The surface covered by this nanobody lay on an esterase from Burkholderiales. It consisted of an exposed β-strand with helices on either side, one presenting acidic side chains and another a largely hydrophobic face. Every structure and binding outcome described here came from computation, and nothing was measured.

The target sequence was: MVTAVQPASPPPYVFVPRTARPQLLFVLLHGESAQPDQLFALSDAIKQAFPSAVVVIPYAFESAERAGMSGYFWIDPLTSGQMRTAAQEAEHRARRMNQAVSRLAAMVRRLQQQYGITGQQTALAGFSQGASMALEAAHAEPDLAGRILAFSGLYARRPAAVPPATVLHFFHGANDQQVSVDEVESTLARLGELQADATLDVASGIGHELHDALIRQAIVRLQTCVPLRSWEEALSALESDLRNEAQSRNGTNHQLH

The starting nanobody was: QVQLQESGGGLVQAGGSLRLSCAASGRIRLLEAIGWFRQAPGKEREFVAAVGLKKENKYYADSVKGRFTISRDNAKNTVFLQMNSLKPEDTAVYYCAGHRHLRDPQNFGPMYYWGKGTQVTVSS

Structure prediction before any mutation:
Amino acid sequence: MVTAVQPASPPPYVFVPRTARPQLLFVLLHGESAQPDQLFALSDAIKQAFPSAVVVIPYAFESAERAGMSGYFWIDPLTSGQMRTAAQEAEHRARRMNQAVSRLAAMVRRLQQQYGITGQQTALAGFSQGASMALEAAHAEPDLAGRILAFSGLYARRPAAVPPATVLHFFHGANDQQVSVDEVESTLARLGELQADATLDVASGIGHELHDALIRQAIVRLQTCVPLRSWEEALSALESDLRNEAQSRNGTNHQLH
Amino acid sequence: QVQLQESGGGLVQAGGSLRLSCAASGRIRLLEAIGWFRQAPGKEREFVAAVGLKKENKYYADSVKGRFTISRDNAKNTVFLQMNSLKPEDTAVYYCAGHRHLRDPQNFGPMYYWGKGTQVTVSS
């Protein structure tokens, strides 16, 4: 029986290490109305930094052709044309989100099984809608990934909890006109209330784009970076010096001259 | 929204000096510290120096102590890195970075603000 108007999405791009055993899995999720080539620069940076990484760049699930656009969407932006109340429309949209997230999580788990890679060895990265998908998938499946790289995107729904074993890294352009830095900072504040392990890196002079500046920051974060640990040590030393000097002035300066 | 802009990079002979500037704009009062990182081709990004914005205490990586000095012009919200006795191994892109961390009980995750970087090349 042939009744489908829309063909299935093309197969993913898959890059497997030539000489090393696979030890890491990166799944890279493109933005709305886009396709895998949007992520090629990120893929290249990951392959250079992590020679043992499998990098997978799937096509999103829905062709944008019905919307009069090119590329693919994780969740079809069009309503069905049925008359719905606002509450019914919100419920329909939530159901479609849950279905897409479940499908993505299943894809990630199949890849993990295929390459013998755990959630802790897995990173999900996404740009814009793809970032939302990565964040929502990790929320729905708490042991799915050890790291999330969210580029210029936010949760689709305000988070009420976060997976305890997942580190969340947000990367954003200071001049993003589609998702403001204020919204991302508010998200980090909420994640802090939830005691999540989350970071935000903001690049000056960058808009809503997967710019090389954001990619470079992501590589730093992925390396559990010795330079960032040195920065954190410097900040801790600066804070300790402030406390020690305050205590010294208040209680121990017997050698004032 | 905090924005950082580096300037002052360039080409210099070994033993020479350069002064880098980092102009900060926006909600700068939210930052706890401003500092410098660098990244050479094929190497990981490394910390160079930082200054706390309240106390103005300073911290340097061992590799640059005695040669580099970080300072601040409070009136213009500018942080400087004076680099003396430059060596070829100092060749890198230098990034200005700002750090914001709320030490309140709510415990926000760390927020870092980065400039685009400025190239420093030290020829032998």

Residues were numbered sequentially along each chain, without an antibody numbering scheme. In the starting model, the end of the binder's CDR3 loop and the adjoining Trp114 paired backbone to backbone with the target from Leu200 to Ser204. The target's Glu185 lay on one side of this pairing, and its Trp231 met the binder's framework and loops on the other. Each step mutated the best design so far, called the parent.

## Step 1: Positions 59, 109 and 113

The binder's tyrosine 59 went to phenylalanine, glycine 109 to serine and tyrosine 113 to isoleucine. Tyr59, in CDR2, had rested against the target's Ala234, Ala237 and Leu238. In CDR3, Gly109 had grazed target Ala198, while Tyr113 had hydrogen-bonded to Glu185 and leaned on Val202.

In the prediction, the combination seemed to hurt binding, and the parent stayed. The variant could not be placed reliably on the target. Isoleucine could not have kept the hydrogen bond to Glu185, but any of the mutations might have contributed.

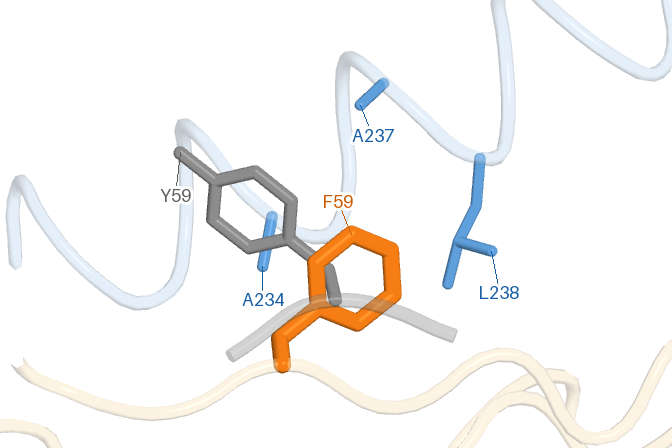
Tyrosine 59 to phenylalanine beside target Ala234, Ala237 and Leu238, with the old side chain in gray, the new one in orange and target residues in blue. In every panel, a dashed line is a polar contact in that particular model; only those that persist from model to model count as bonds in the text.

## Step 2: Position 100

Arginine 100, in the binder's CDR3, was mutated to glutamate. The arginine had formed a salt bridge with the target's Glu185.

The variant was predicted to associate far less readily than the parent and was dropped. No dependable binding arrangement emerged. The likely reason was charge reversal, which replaced an attraction to Glu185 with a repulsion.

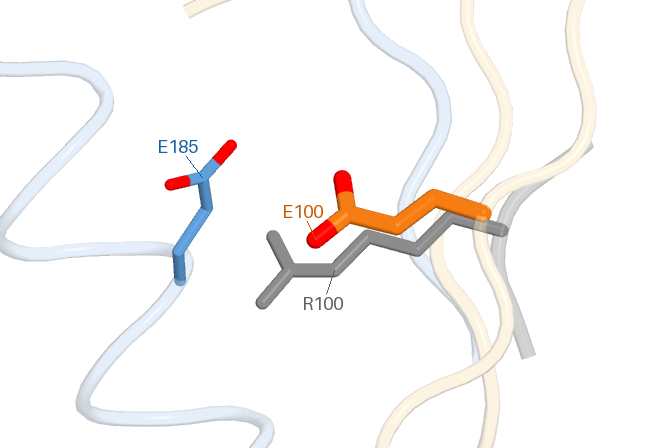
Arginine 100 to glutamate near target Glu185, with the variant laid onto the parent's pose.

## Step 3: Positions 35, 103 and 113

The binder's glycine 35 went to arginine, arginine 103 to phenylalanine and tyrosine 113 to arginine. Gly35, in CDR1, had brushed the target's Trp231, and Arg103, in CDR3, had no lasting partner. Tyr113 had contacted target Glu185 and Val202.

The variant's affinity was estimated to be far lower than that of the parent, which was kept. Its position on the target was uncertain. A long, charged side chain may not have fitted where glycine sat beside Trp231, and the loss of Tyr113 was another suspect.

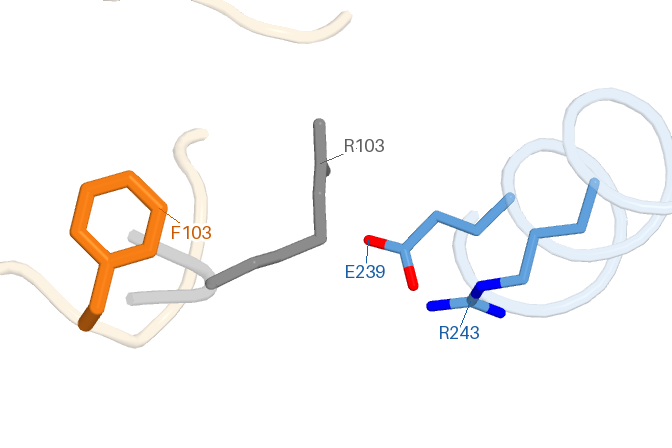
Arginine 103 to phenylalanine near target Glu239 and Arg243, with the variant laid onto the parent's pose.

## Step 4: Position 51

Valine 51, in the binder's CDR2, became threonine. The valine had made no consistent contact with the target.

Neither parent nor variant was the better binder in the prediction, so the parent remained. Thr51 also stayed clear of the target, and its similar shape probably made the swap easy to accommodate. Hydrogen bonds appeared elsewhere, from binder Asn57, His101 and Tyr112 to target Asp241, Glu239 and Trp231 respectively, without any evident benefit.

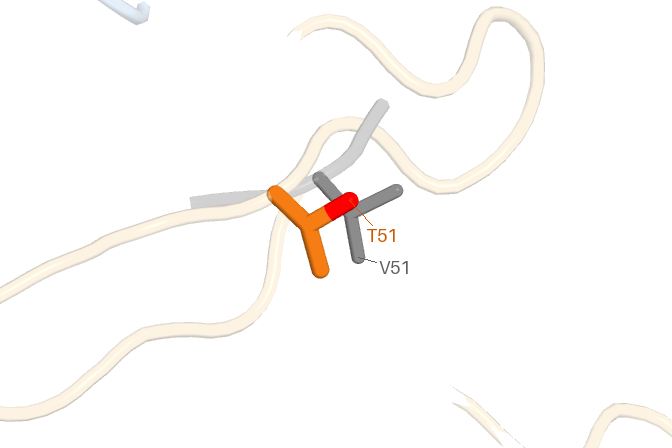
Valine 51 to threonine, with no target residue close enough to be drawn.

## Step 5: Positions 99, 111 and 112

In the binder's CDR3, histidine 99 went to tyrosine, methionine 111 to valine and tyrosine 112 to aspartate. His99 had lain against the target's Trp231 and Leu235, and Met111 against Glu185, Leu188 and Leu200. Tyr112 had made backbone hydrogen bonds with target Leu200 and Val202, while its ring met Arg221 and Trp231.

Computed affinity declined sharply relative to the parent, and the mutations were discarded. The model offered no trustworthy complex. Aspartate generally suits β-strands poorly and would have brought a charge near Trp231, although its effect could not be separated from the others.

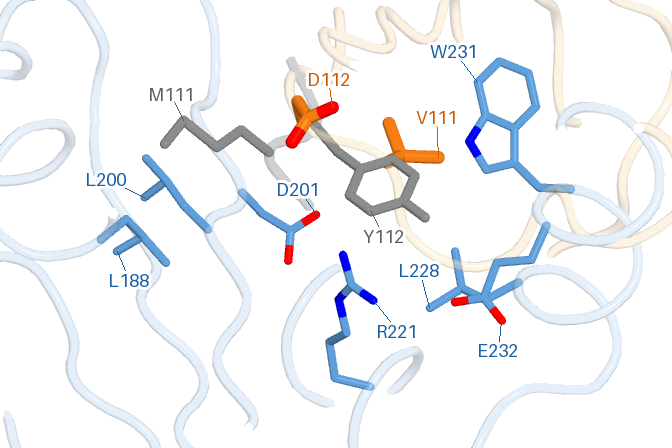
Tyrosine 112 to aspartate and methionine 111 to valine, laid onto the parent's pose among target residues including Leu188, Leu200, Arg221 and Trp231.

## Step 6: Positions 99, 110 and 112

The binder's histidine 99 went to arginine, proline 110 to threonine and tyrosine 112 to glutamine. Pro110 had touched the target's Thr199 and made a backbone hydrogen bond with Leu200. His99 and Tyr112 had both contacted target Trp231, with Tyr112 also pairing along the strand.

Predicted binding was judged worse, leaving the parent in place. Again the binder had no well-defined placement. Removing both rings from around Trp231 might have been costly, but no single mutation could be blamed.

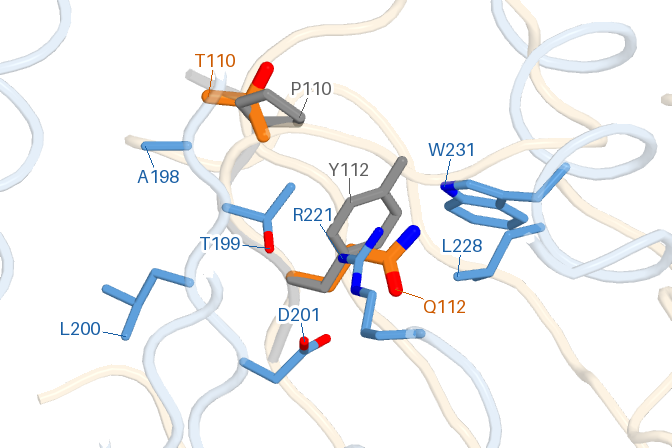
Tyrosine 112 to glutamine and proline 110 to threonine, laid onto the parent's pose near target residues including Thr199, Leu200, Arg221 and Trp231.

## Step 7: Position 108

Phenylalanine 108, in the binder's CDR3, was mutated to arginine. Its ring had only skimmed the target's Ala189 and Gly192.

This mutation seemed to help predicted binding greatly, and the variant became the parent. Arg108 lay lightly against a different patch, the target's Ala196, Asp197 and Ala198. Such faint contacts did not fully explain the gain. Plausibly, a poorly buried hydrophobic ring had given way to a positive charge attracted by Asp197.

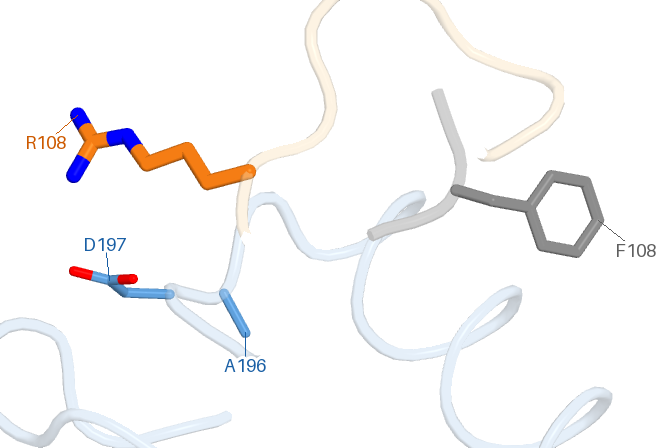
Phenylalanine 108 to arginine near target Ala196 and Asp197, with the old binder laid onto the new pose.

## Step 8: Position 103

The binder's arginine 103 became lysine. The arginine had no persistent contact with the target.

The variant was predicted to associate about as readily as the parent and was not adopted. Lys103 found no regular partner either. Elsewhere, binder Asn107 left target Gly192, and binder Arg45 no longer sat near the like-charged Arg216. Keeping the same charge at an unengaged position probably changed little.

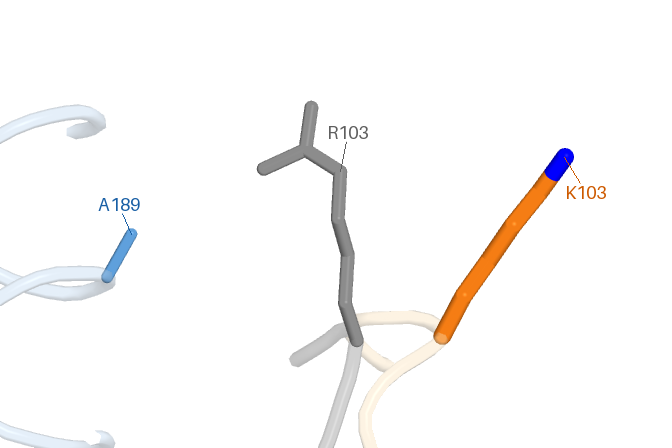
Arginine 103 to lysine, shown with target Ala189.

## Step 9: Position 113

The binder's tyrosine 113 was mutated to phenylalanine, removing only a hydroxyl group. The tyrosine had hydrogen-bonded to the target's Glu185 and rested on Val202.

Affinity was estimated to be far below that of the parent, which stayed. Phe113 still met Val202 but could not bond to Glu185, and a new hydrogen bond from binder Gln1 to target Asp182 did not compensate. This clean comparison suggested that the hydroxyl mattered greatly, probably because it satisfied a carboxylate partly shielded from water.

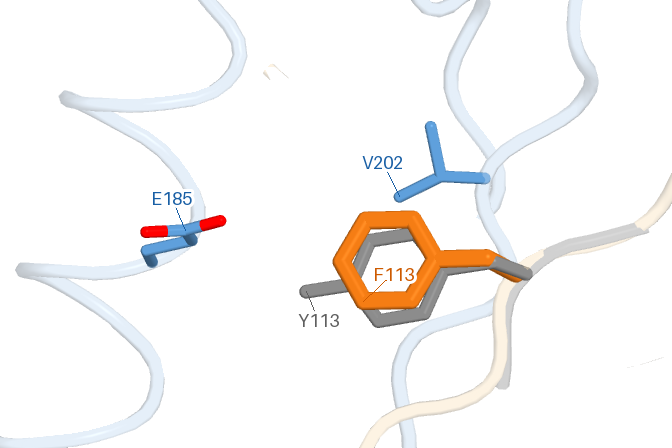
Tyrosine 113 to phenylalanine beside target Glu185 and Val202.

## Step 10: Positions 51, 98 and 108

The binder's valine 51 went to leucine, glycine 98 to tyrosine and arginine 108 to asparagine. Val51 had been clear of the target, and Gly98, in CDR3, had just reached its Trp231. Arg108 had brushed target Ala196, Asp197 and Ala198.

Of the two designs, the parent was by far the better predicted binder and was retained. Neither Leu51 nor Tyr98 engaged the target, while Asn108 lay loosely by its Leu188, Ala189 and Gly192. Hydrogen bonds appeared elsewhere, but binder Arg27 lost its salt bridge to Asp182, Phe37 left Pro227 and Ala50 left Trp231. Losing the charge at 108 fitted the reading of step 7, though the bulk of Tyr98 could also have disturbed the fit.

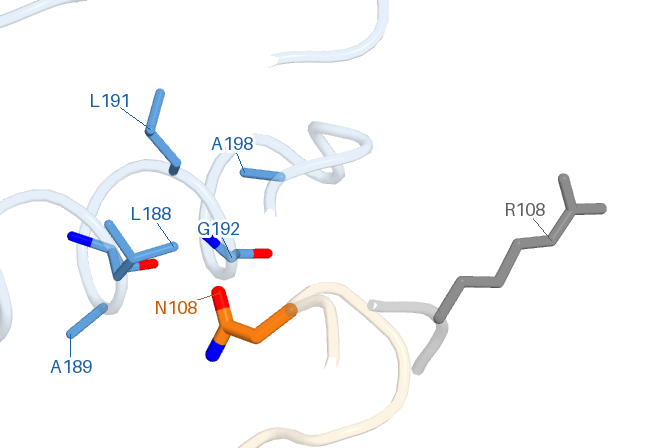
Arginine 108 to asparagine near target residues including Leu188, Ala189 and Gly192, with the old binder laid onto the new pose.

## Step 11: Position 52

Glycine 52, in the binder's CDR2, became asparagine. The glycine had made glancing contact with the target's Leu238.

In silico, affinity was on par with the parent, which was kept. Asn52 touched Leu238 just as lightly, and a backbone hydrogen bond between binder Gly109 and target Ala198 disappeared. The position appeared to have room for a side chain, but offered asparagine no useful partner.

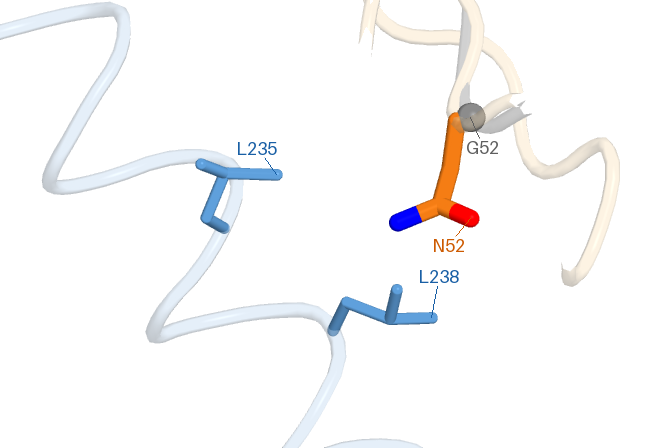
Glycine 52 to asparagine near target Leu235 and Leu238.

## Step 12: Positions 98, 110 and 113

The binder's glycine 98 went to asparagine, proline 110 to threonine and tyrosine 113 to phenylalanine. In this parent, Gly98 had grazed the target's Trp231, and Pro110 had sat loosely along Ala198, Thr199 and Leu200. Tyr113 still contacted target Glu185 and Val202.

Modelled binding was judged far worse, and the variant was set aside. It yielded no credible arrangement on the target. Phe113 alone had caused a large predicted loss in step 9, so the result said little about the other mutations.

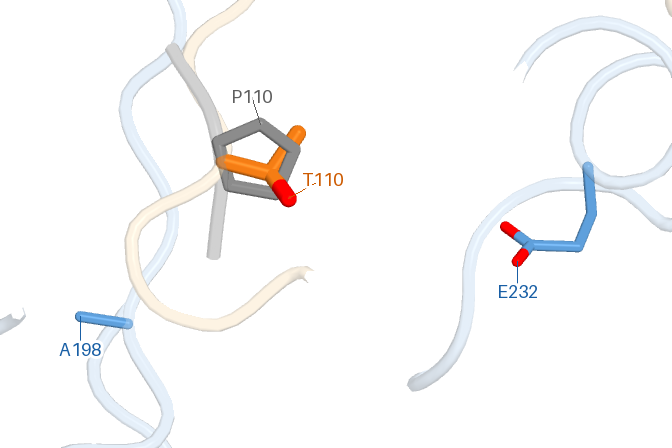
Proline 110 to threonine, shown with target Ala198 and Glu232.

## Step 13: Positions 109, 111 and 112

The binder's glycine 109 went to alanine, methionine 111 to isoleucine and tyrosine 112 to threonine. Gly109 had made a backbone hydrogen bond with the target's Ala198, and Met111 had lain against Glu185, Leu188 and Leu200. Tyr112 had paired with target Leu200 and Val202, its ring touching Arg221, Leu228 and Trp231.

Together these seemed to help predicted binding, and all were carried into the new parent. Ala109 gave up the bond to Ala198 but met Leu188, while Ile111 kept Glu185 and Leu200. Thr112 preserved the backbone pairing without the ring's contacts, so an aromatic residue was evidently dispensable here. Isoleucine and threonine are β-branched and favor extended backbones, which may have steadied the pairing. The credit belonged to the set, since valine, also β-branched, had occupied 111 in the unsuccessful combination of step 5.

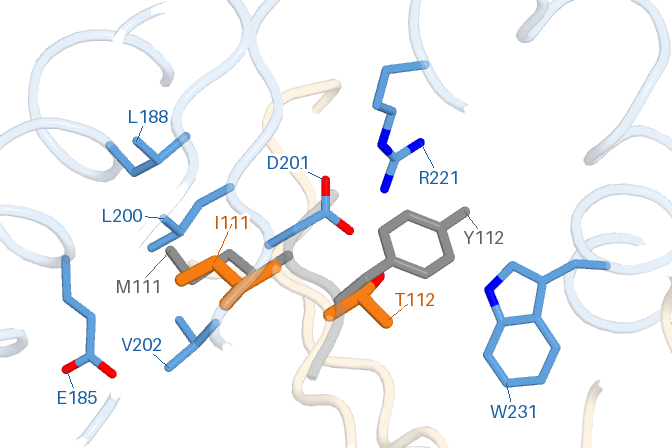
Tyrosine 112 to threonine and methionine 111 to isoleucine among target residues including Glu185, Leu200, Val202 and Trp231.

## Step 14: Position 113

The binder's tyrosine 113 became methionine. The tyrosine had retained its hydrogen bond to the target's Glu185 and its contact with Val202.

The variant was predicted to associate less readily than the parent and was dropped. Met113 reached Val202 but made no bond to Glu185. Binder Asn107 gained a hydrogen bond to the backbone of target Leu188, while Pro110 lost its backbone bond to Leu200. As with phenylalanine, hydrophobic contact alone seemed unable to replace the hydroxyl.

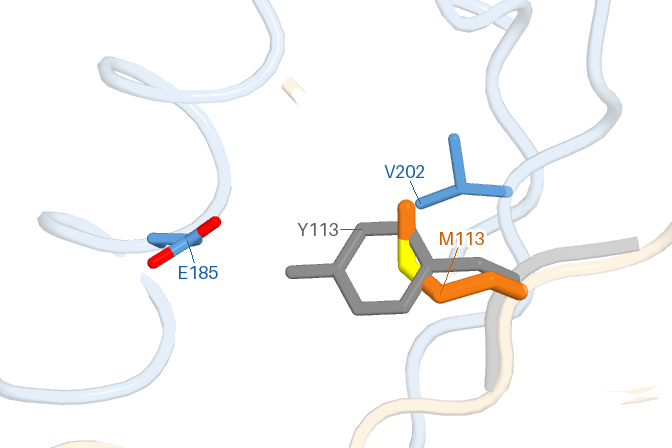
Tyrosine 113 to methionine beside target Glu185 and Val202.

## Step 15: Position 110

The binder's proline 110 was mutated to serine. The proline had rested on the target's Thr199 and made a backbone hydrogen bond with Leu200.

The variant's affinity was estimated to be higher than the parent's, and the mutation was kept. Ser110 made backbone hydrogen bonds with both Ala198 and Leu200, although binder Asn57 lost its bond to target Asp241 and Leu102 left Ala189. Proline lacks a backbone NH, so supplying one probably extended the strand pairing. Threonine has that NH too, but had been tried only alongside other potentially damaging mutations.

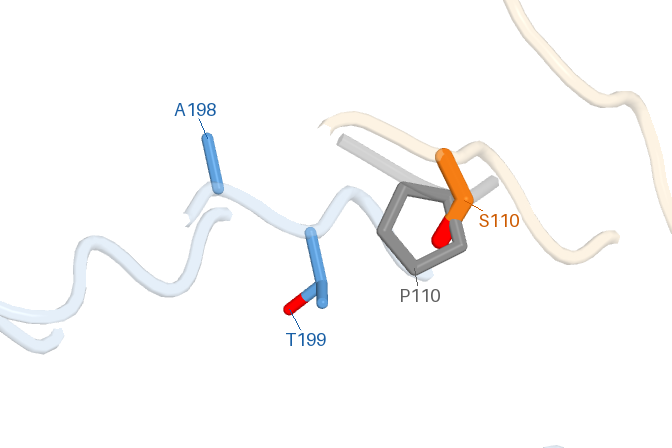
Proline 110 to serine beside target Ala198 and Thr199.

## The resulting design

The best design overall came from step 15 and carried Arg108, Ala109, Ser110, Ile111 and Thr112. It was predicted to bind far better than the starting nanobody, with a confidently modelled interface in which Arg108 formed a salt bridge with the target's Asp197.

Its sequence was: QVQLQESGGGLVQAGGSLRLSCAASGRIRLLEAIGWFRQAPGKEREFVAAVGLKKENKYYADSVKGRFTISRDNAKNTVFLQMNSLKPEDTAVYYCAGHRHLRDPQNRASITYWGKGTQVTVSS

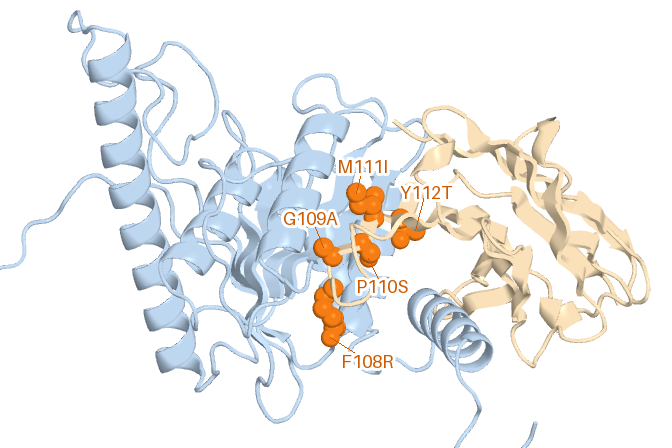
The whole final complex, with the target in pale blue, the binder in pale orange and side chains that differed from the start as orange spheres.

## What the target wanted

The predictions favored a binder that paired its backbone with the target from Ala198 to Ser204, through binder positions 110, 112 and 114. Serine served better than proline at 110, and alanine, isoleucine and threonine worked as a set at 109, 111 and 112.

Beside that strand, the predictions favored partners for the target's acids: arginine at binder position 100 and tyrosine at 113 for Glu185, and arginine at 108 for Asp197. On the other side, binder Phe37, Phe47, Ala50 and His99 covered the target's Trp231, though none was tested alone. Binder positions 51, 52 and 103 tolerated the modest single mutations tried, without gain.

The clearest things to avoid were a negative charge at binder position 100 and a side chain at 113 unable to hydrogen-bond with Glu185. Replacing Gly35, Gly98 or His99 near the target's Trp231 also accompanied predicted losses, but always in combinations, so that warning remained tentative.